# Shaping a minibinder against a Bacillales ATP-binding protein

A tryptophan stands out on one helix of this target, an ATP-binding protein from Bacillales, with a phenylalanine a turn away and charged residues nearby. A 66-residue minibinder was varied against this surface, each mutant being built on the running best and compared with it. All structures and binding outcomes here were predicted by computer, and none was measured.

Target sequence, possibly a single domain: MDQALYYAKLDNFNQDYDIKNCDLEQLVKEVIKTHSKTFISKKIRLRLQIEPTTIQSDPKWLQFILNQLISNCLKYTQEEGEIKIETGSDLKEKQLIIRDNGIGIEKTDLPRIFNRGFTGTNGRTYTKSTGMGLYLAQQLSNKLGHYITCTSETGLYTEFVMHFPKNVDPYFNMQKNAMRPR

Starting binder: SRAIEEDYTGGGFLSDEELKEAQRIVAALDLRDPTEEEIDAAIRRLARVARSPSASARFNAVLISN

Computed backbone of the complex, before any changes:
């Protein structure tokens, strides 16, 4: 790749993202507030176990990403269900963990939920519409140096984890993306 | 004043209108079978919503009014 083009791509990342210290508790509260009517109308029990946690990221992008995850959880959690949101941390990363006790995701679908345009198996499980939201959430997370994983058991739970690696510079991940164009 | 603390230490989150616009962008993609170019365009529009000056203007307006 031409070095001048490489530096131009780095400049574009800085124009699109504003990296700050982000308080995960404030982030969670903001997104829950946006969905408060749905939590109330569906009588969802919300359990928060948020330790003081700060990460370097873009708070507007994180808000959008978490909004996609919470929207998904609320859509597929039954009335009077439960959503738990908690922080995690280990030597390599900090985490935000969102778990619901909803209908779950079929095992054959689980590897594909972040794929572009995924809508579930032939309309048998639920409505379309979640494929682009989760795909975009993962793409934006990757651009910030983060990533999302999901585990699930049909009929029991779905758990999304936002992973925030401690030793990853978001601007360095933009550099890697710029050097691997298609 | 109390408004100063909220605005200066605020997270810089999307306003309700910015979030609705971002959701509208995603919903438009969900209703279609988008091409790679349409997806790239949607990502650029989402980036512009995240960089909207309306959040800065609201922050400045609160500072001035209080």

In the starting model, the binder's helices 1 and 2 covered the target's Trp61, Phe64, Met132 and Leu136, while a binder loop lay across the target's Pro59 and Gln63. Every mutation below was made in the binder.

## Mutant 1

With tyrosine in place of Asp30 and leucine in place of Glu36, the binder was predicted to bind more weakly. Asp30, on helix 1, had hydrogen-bonded to the backbone of the target's Met132, and Glu36, on helix 2, had formed a salt bridge with the target's Arg116. No reliable pose emerged. Losing either carboxylate could have been responsible.

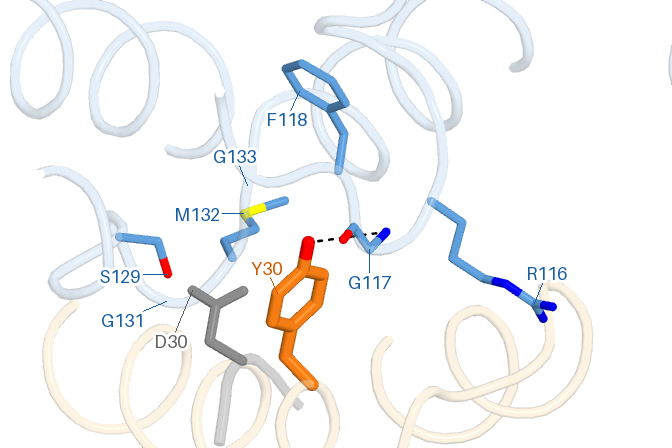
Tyrosine in place of Asp30 near the target's Met132 and Gly133, with the old side chain in gray, the new one in orange and target residues in blue. Each close-up shows one of several predicted models, with close polar atoms joined by dashes; the description keeps to bonds found in a majority of the models.

## Mutant 2

Arginine in place of Lys20 and asparagine in place of Arg32 left predicted binding essentially unchanged. Neither position, on helix 1 and in the following loop respectively, touched the target consistently before or after. The starting design remained the running best.

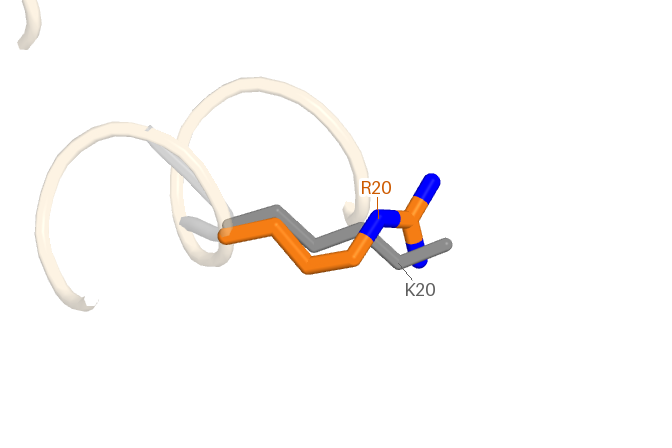
Arginine in place of Lys20, with no target residue near enough to be drawn.

## Mutant 3

Phenylalanine in place of Leu46, together with leucine in place of Ala50, was predicted to destabilize the complex. On helix 2, Leu46 had rested against the target's Trp61 and Phe64, and Ala50 against its Lys60 and Trp61. The mutant could not be placed with confidence. Enlarging both neighbors may have crowded the aromatic rings.

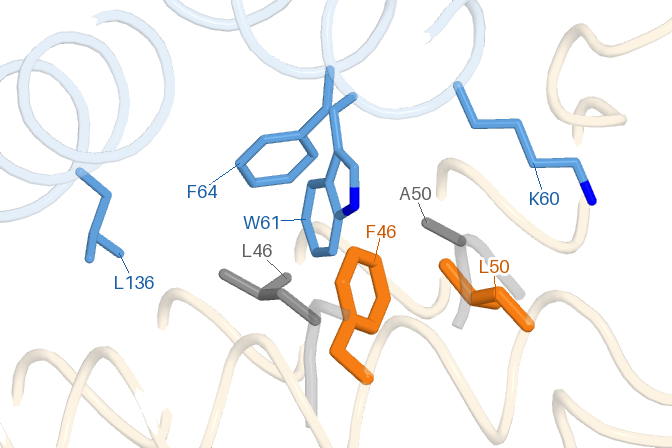
Phenylalanine in place of Leu46 and leucine in place of Ala50, beside the target's Lys60, Trp61 and Phe64.

## Mutant 4

Leucine in place of Phe13 and tryptophan in place of Asp30 were together expected to hurt binding. The ring of Phe13 had reached from its loop to the target's Gln26, Leu27, Glu30, Pro59 and Gln63. Leucine would probably cover less of that patch, while tryptophan put a bulky ring where a small acid had met the target's backbone. With no dependable pose, these remained inferences.

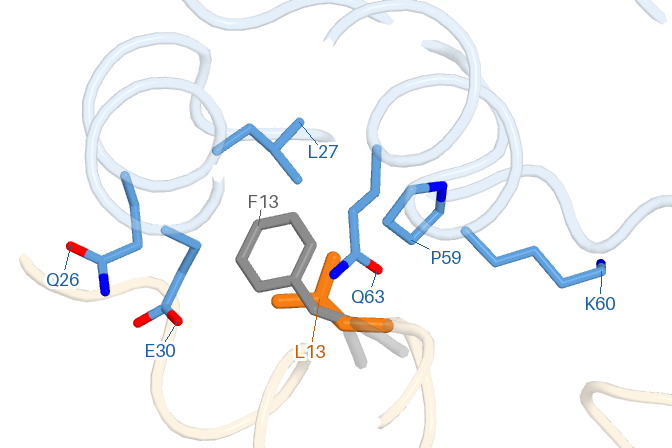
Leucine in place of Phe13 among the target's Gln26, Leu27, Glu30, Pro59 and Gln63.

## Mutant 5

A mutant with glycine in place of Val26, serine in place of Asp30 and leucine in place of Ala50 was predicted to bind more weakly. Val26, on helix 1, had contacted the target's Phe64 and Leu136. Glycine offers no side chain for such packing and tends to loosen helices, although the other mutations could also explain why no clear pose was found. The starting design was kept.

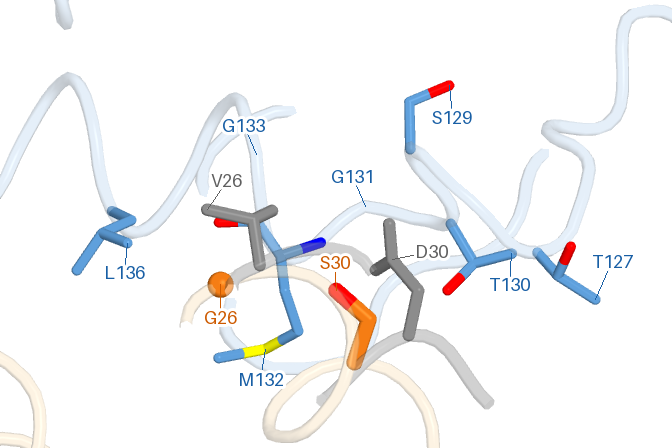
Serine in place of Asp30 and glycine in place of Val26, near the target's Met132, Gly133 and Leu136.

## Mutant 6

Leucine in place of Ala22 and methionine in place of Ala50 were predicted to stabilize the complex. Leu22, on helix 1, touched the target's Phe64 just as alanine had. Met50 kept the packing against the target's Lys60 and Trp61 and reached Phe64 as well. The binder shifted, losing the backbone hydrogen bond at position 50 and the contact between Val26 and the target's Leu136.

Methionine is unbranched and flexible, so it may have settled between the rings in a way leucine could not, but its contribution was not isolated. This mutant became the running best.

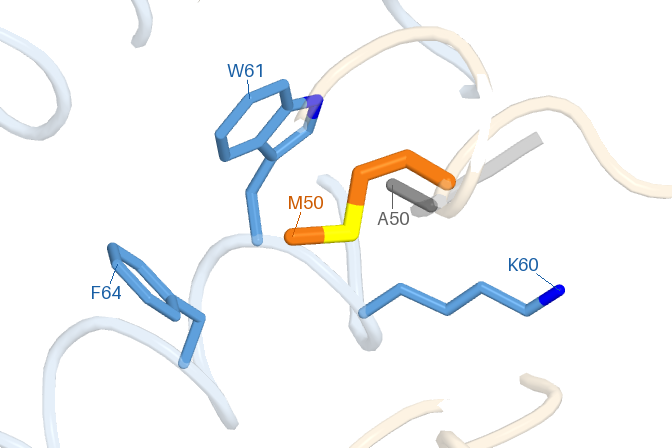
Methionine in place of Ala50 against the target's Lys60, Trp61 and Phe64.

## Mutant 7

Alanine in place of Leu22, asparagine in place of Leu29 and glutamate in place of Asp30 were expected to hurt binding badly. All lay on helix 1, where Leu22 had met the target's Phe64, and Leu29 and Asp30 its Met132. No trustworthy pose remained. A polar asparagine is a poor partner for methionine, making position 29 a plausible but unproven cause.

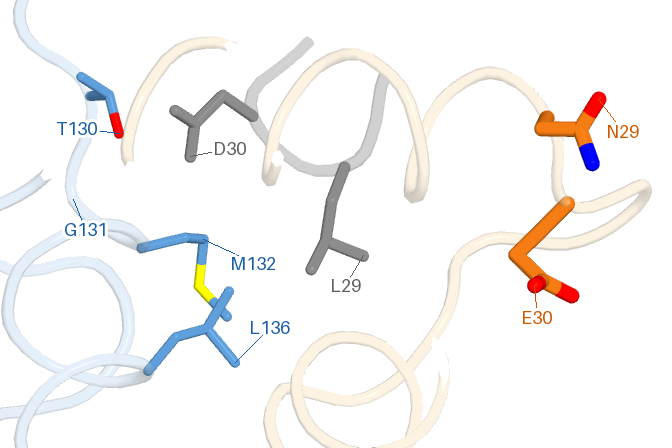
Glutamate in place of Asp30 and asparagine in place of Leu29, laid onto the earlier design's pose near the target's Thr130 and Met132.

## Mutant 8

With isoleucine in place of Leu19 and phenylalanine in place of Leu22, the binder was predicted to bind much more weakly. Leu19, on helix 1, had only grazed the target's Thr34 and Gln63, whereas Leu22 had lain against its Phe64. The new pose was uncertain. A rigid ring may have been too large at position 22, or isoleucine's branching may have disturbed the helix.

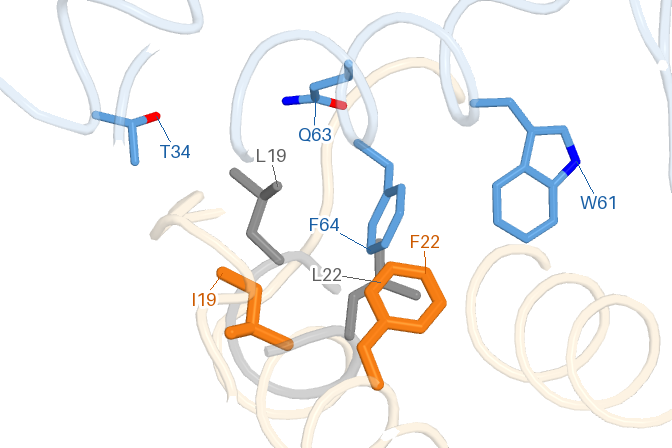
Phenylalanine in place of Leu22 and isoleucine in place of Leu19, near the target's Thr34, Gln63 and Phe64.

## Mutant 9

Lysine in place of Gly12, tyrosine in place of Phe13 and aspartate in place of Glu36 gave a binder predicted to bind more tightly. Where glycine had made only glancing contact, Lys12 lay against the target's Pro59 and hydrogen-bonded to the backbone of its Asn21. Tyr13 kept the phenylalanine's partners, and Asp36 kept the salt bridge to the target's Arg116.

As the pose shifted, the binder's Gly11 gained a backbone hydrogen bond to the target's Lys60, Val26 regained the target's Leu136, and Ile39 reached its Tyr135. A better-anchored loop may explain the gain, though no single mutation could be credited. All three were carried forward.

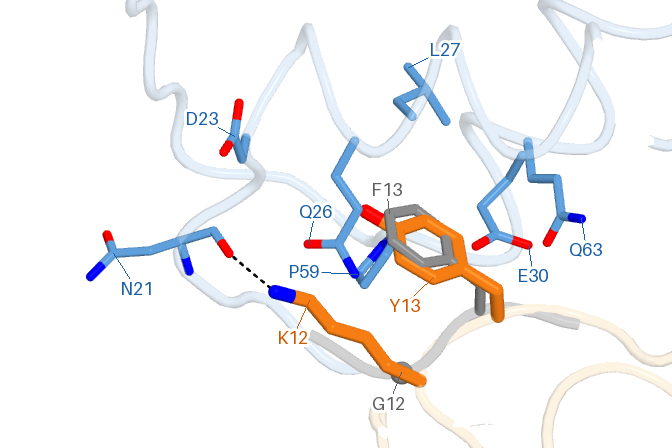
Tyrosine in place of Phe13 and lysine in place of Gly12, beside the target's Asn21, Leu27, Glu30 and Pro59.

## Mutant 10

Valine in place of Leu22 and leucine in place of Met50 were predicted to destabilize the complex severely. Both original residues had touched the target's Phe64, and Met50 its Lys60 and Trp61 too. No convincing pose was obtained. Leucine at position 50 had also accompanied the setbacks in mutants 3 and 5, suggesting that its branched shape fitted poorly, though it was never tested alone.

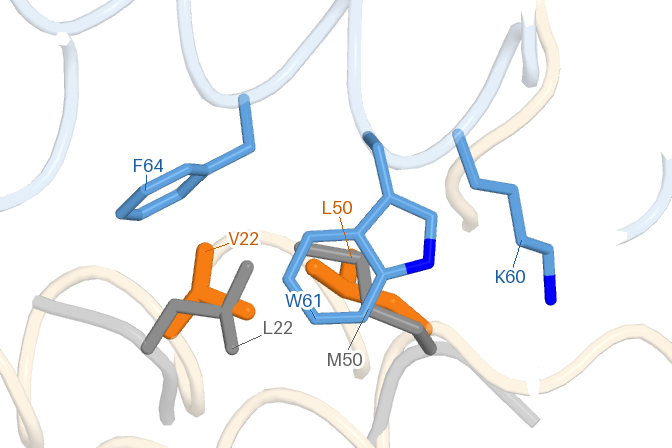
Leucine in place of Met50 and valine in place of Leu22, around the target's Trp61 and Phe64.

## Mutant 11

Predicted binding was far weaker with glutamate in place of Leu46 and leucine in place of Arg51. On helix 2, glutamate brought a charge to the position facing the target's Trp61 and Phe64, and leucine could not reproduce arginine's hydrogen bond to the backbone of the target's Gln15. Either mismatch might account for the lack of a settled pose.

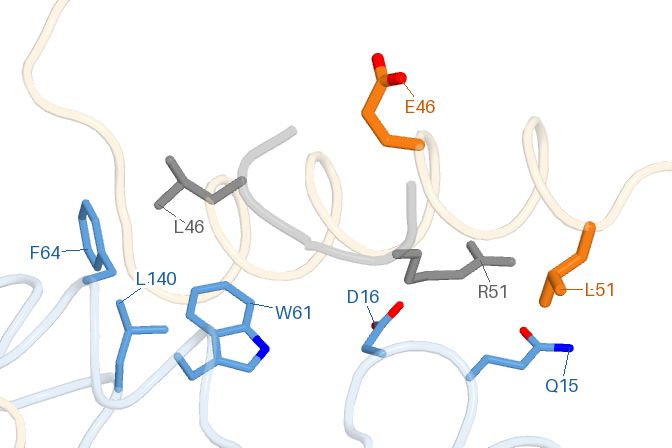
Glutamate in place of Leu46 and leucine in place of Arg51, laid onto the earlier design's pose near the target's Gln15, Trp61 and Phe64.

## Mutant 12

Valine in place of Met50, paired with aspartate in place of Arg51, was expected to hurt binding greatly. Val50 still touched the target's Lys60 and Trp61 but no longer its Phe64. Asp51 had no lasting contact, and its charge probably suited the target's nearby Asp16 poorly. Elsewhere, the binder's Leu19 and Gln23 gained contacts with the target's Asn67 and Gln68, while Val26 and Ser52 lost theirs with its Leu136 and Lys60. Mutant 9 remained the running best.

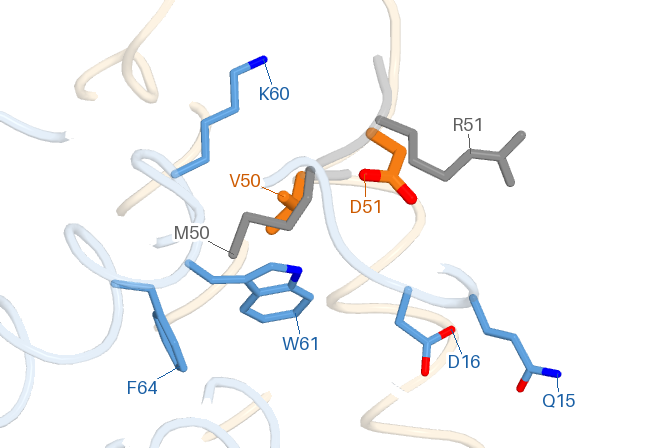
Valine in place of Met50 and aspartate in place of Arg51, near the target's Asp16, Trp61 and Phe64.

## Mutant 13

Alanine in place of Leu22 and arginine in place of Ser52 were expected to help binding. Ala22 still touched the target's Phe64. Arg52, in the loop after helix 2, only brushed the target's Lys60 and lacked serine's backbone hydrogen bond, so the mutated positions did not themselves explain the gain.

It may have arisen nearby: the binder's Arg51 now contacted the target's Asp16 and formed a salt bridge with its Asp58, and Leu19 met the target's Asn67. The result also made alanine a less likely culprit in mutant 7. This mutant became the running best.

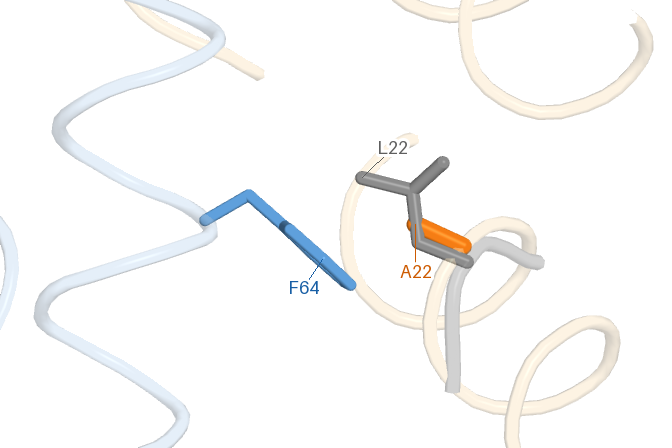
Alanine in place of Leu22 beside the target's Phe64.

## Mutant 14

Asparagine in place of Thr9 and glutamate in place of Asp30 made no appreciable difference to predicted binding. Loop position 9 had no stable contact in either form. The longer acid at position 30 stayed against the target's Met132, traded its Thr130 for Ser129 and hydrogen-bonded to the backbone of its Gly133. Glutamate's apparent acceptability here pointed further toward Asn29 as the problem in mutant 7. Neither mutation was kept.

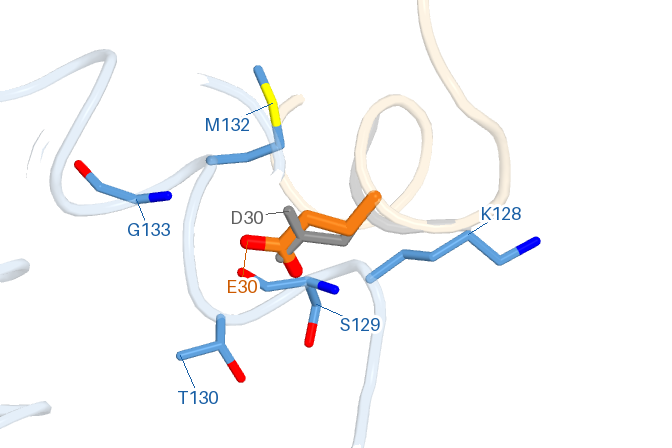
Glutamate in place of Asp30 near the target's Ser129, Met132 and Gly133.

## Mutant 15

Leucine in place of Thr35 and lysine in place of Ile39 were predicted to destabilize the complex sharply. Loop residue Thr35 had scarcely touched the target's Arg116, and leucine made no regular contact. On helix 2, Lys39 lost isoleucine's packing against the target's Met132 and Tyr135 and brought a positive charge close to Arg116, probably causing repulsion. The binder shifted: Ile4 found the target's residues 19 to 21, but Lys12 lost the target's Asn21 and Pro59, and Tyr13 lost its Gln26.

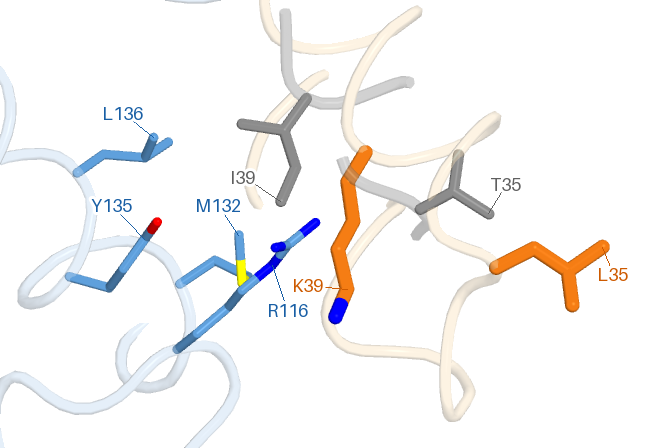
Lysine in place of Ile39 and leucine in place of Thr35, near the target's Arg116, Met132 and Tyr135.

## The final design and the target's preferences

Mutant 13 was the best overall, with a confidently modelled interface and much tighter predicted binding than the starting design. It carried Lys12, Tyr13, Asp36, Met50 and Arg52, with position 22 restored to alanine.

Final binder: SRAIEEDYTGGKYLSDEELKEAQRIVAALDLRDPTDEEIDAAIRRLARVMRRPSASARFNAVLISN

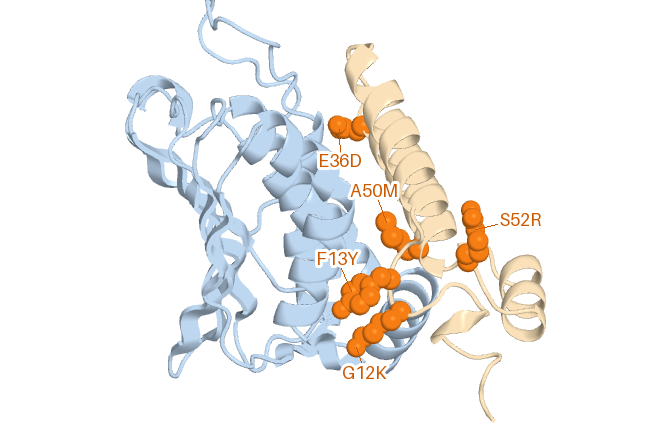
The whole final complex, with the target in pale blue, the binder in pale orange and side chains differing from the start as orange spheres.

The predictions favored a nonpolar face over the target's Trp61 and Phe64, built from the binder's Leu46, a flexible Met50, Val26 and alanine or leucine at position 22. They favored continuing that face with Leu29, Ile39 and Ile43 over the target's Met132, Tyr135 and Leu136. Around it, the preferred designs had Lys12 and an aromatic residue 13 by the target's Pro59, an acid at position 30 by its Met132 loop, another at 36 facing its Arg116, and Arg51 facing its Asp16, Asp18 and Asp58.

Because mutations always came in groups, the cautions were tentative. The predictions disfavored designs with charged or polar residues at binder positions 29, 39 or 46, glycine at 26, leucine or valine at 50, valine or phenylalanine at 22, or phenylalanine at 46. They also went against those that gave up the ring at 13, the acid at 30 or 36, or the arginine at 51.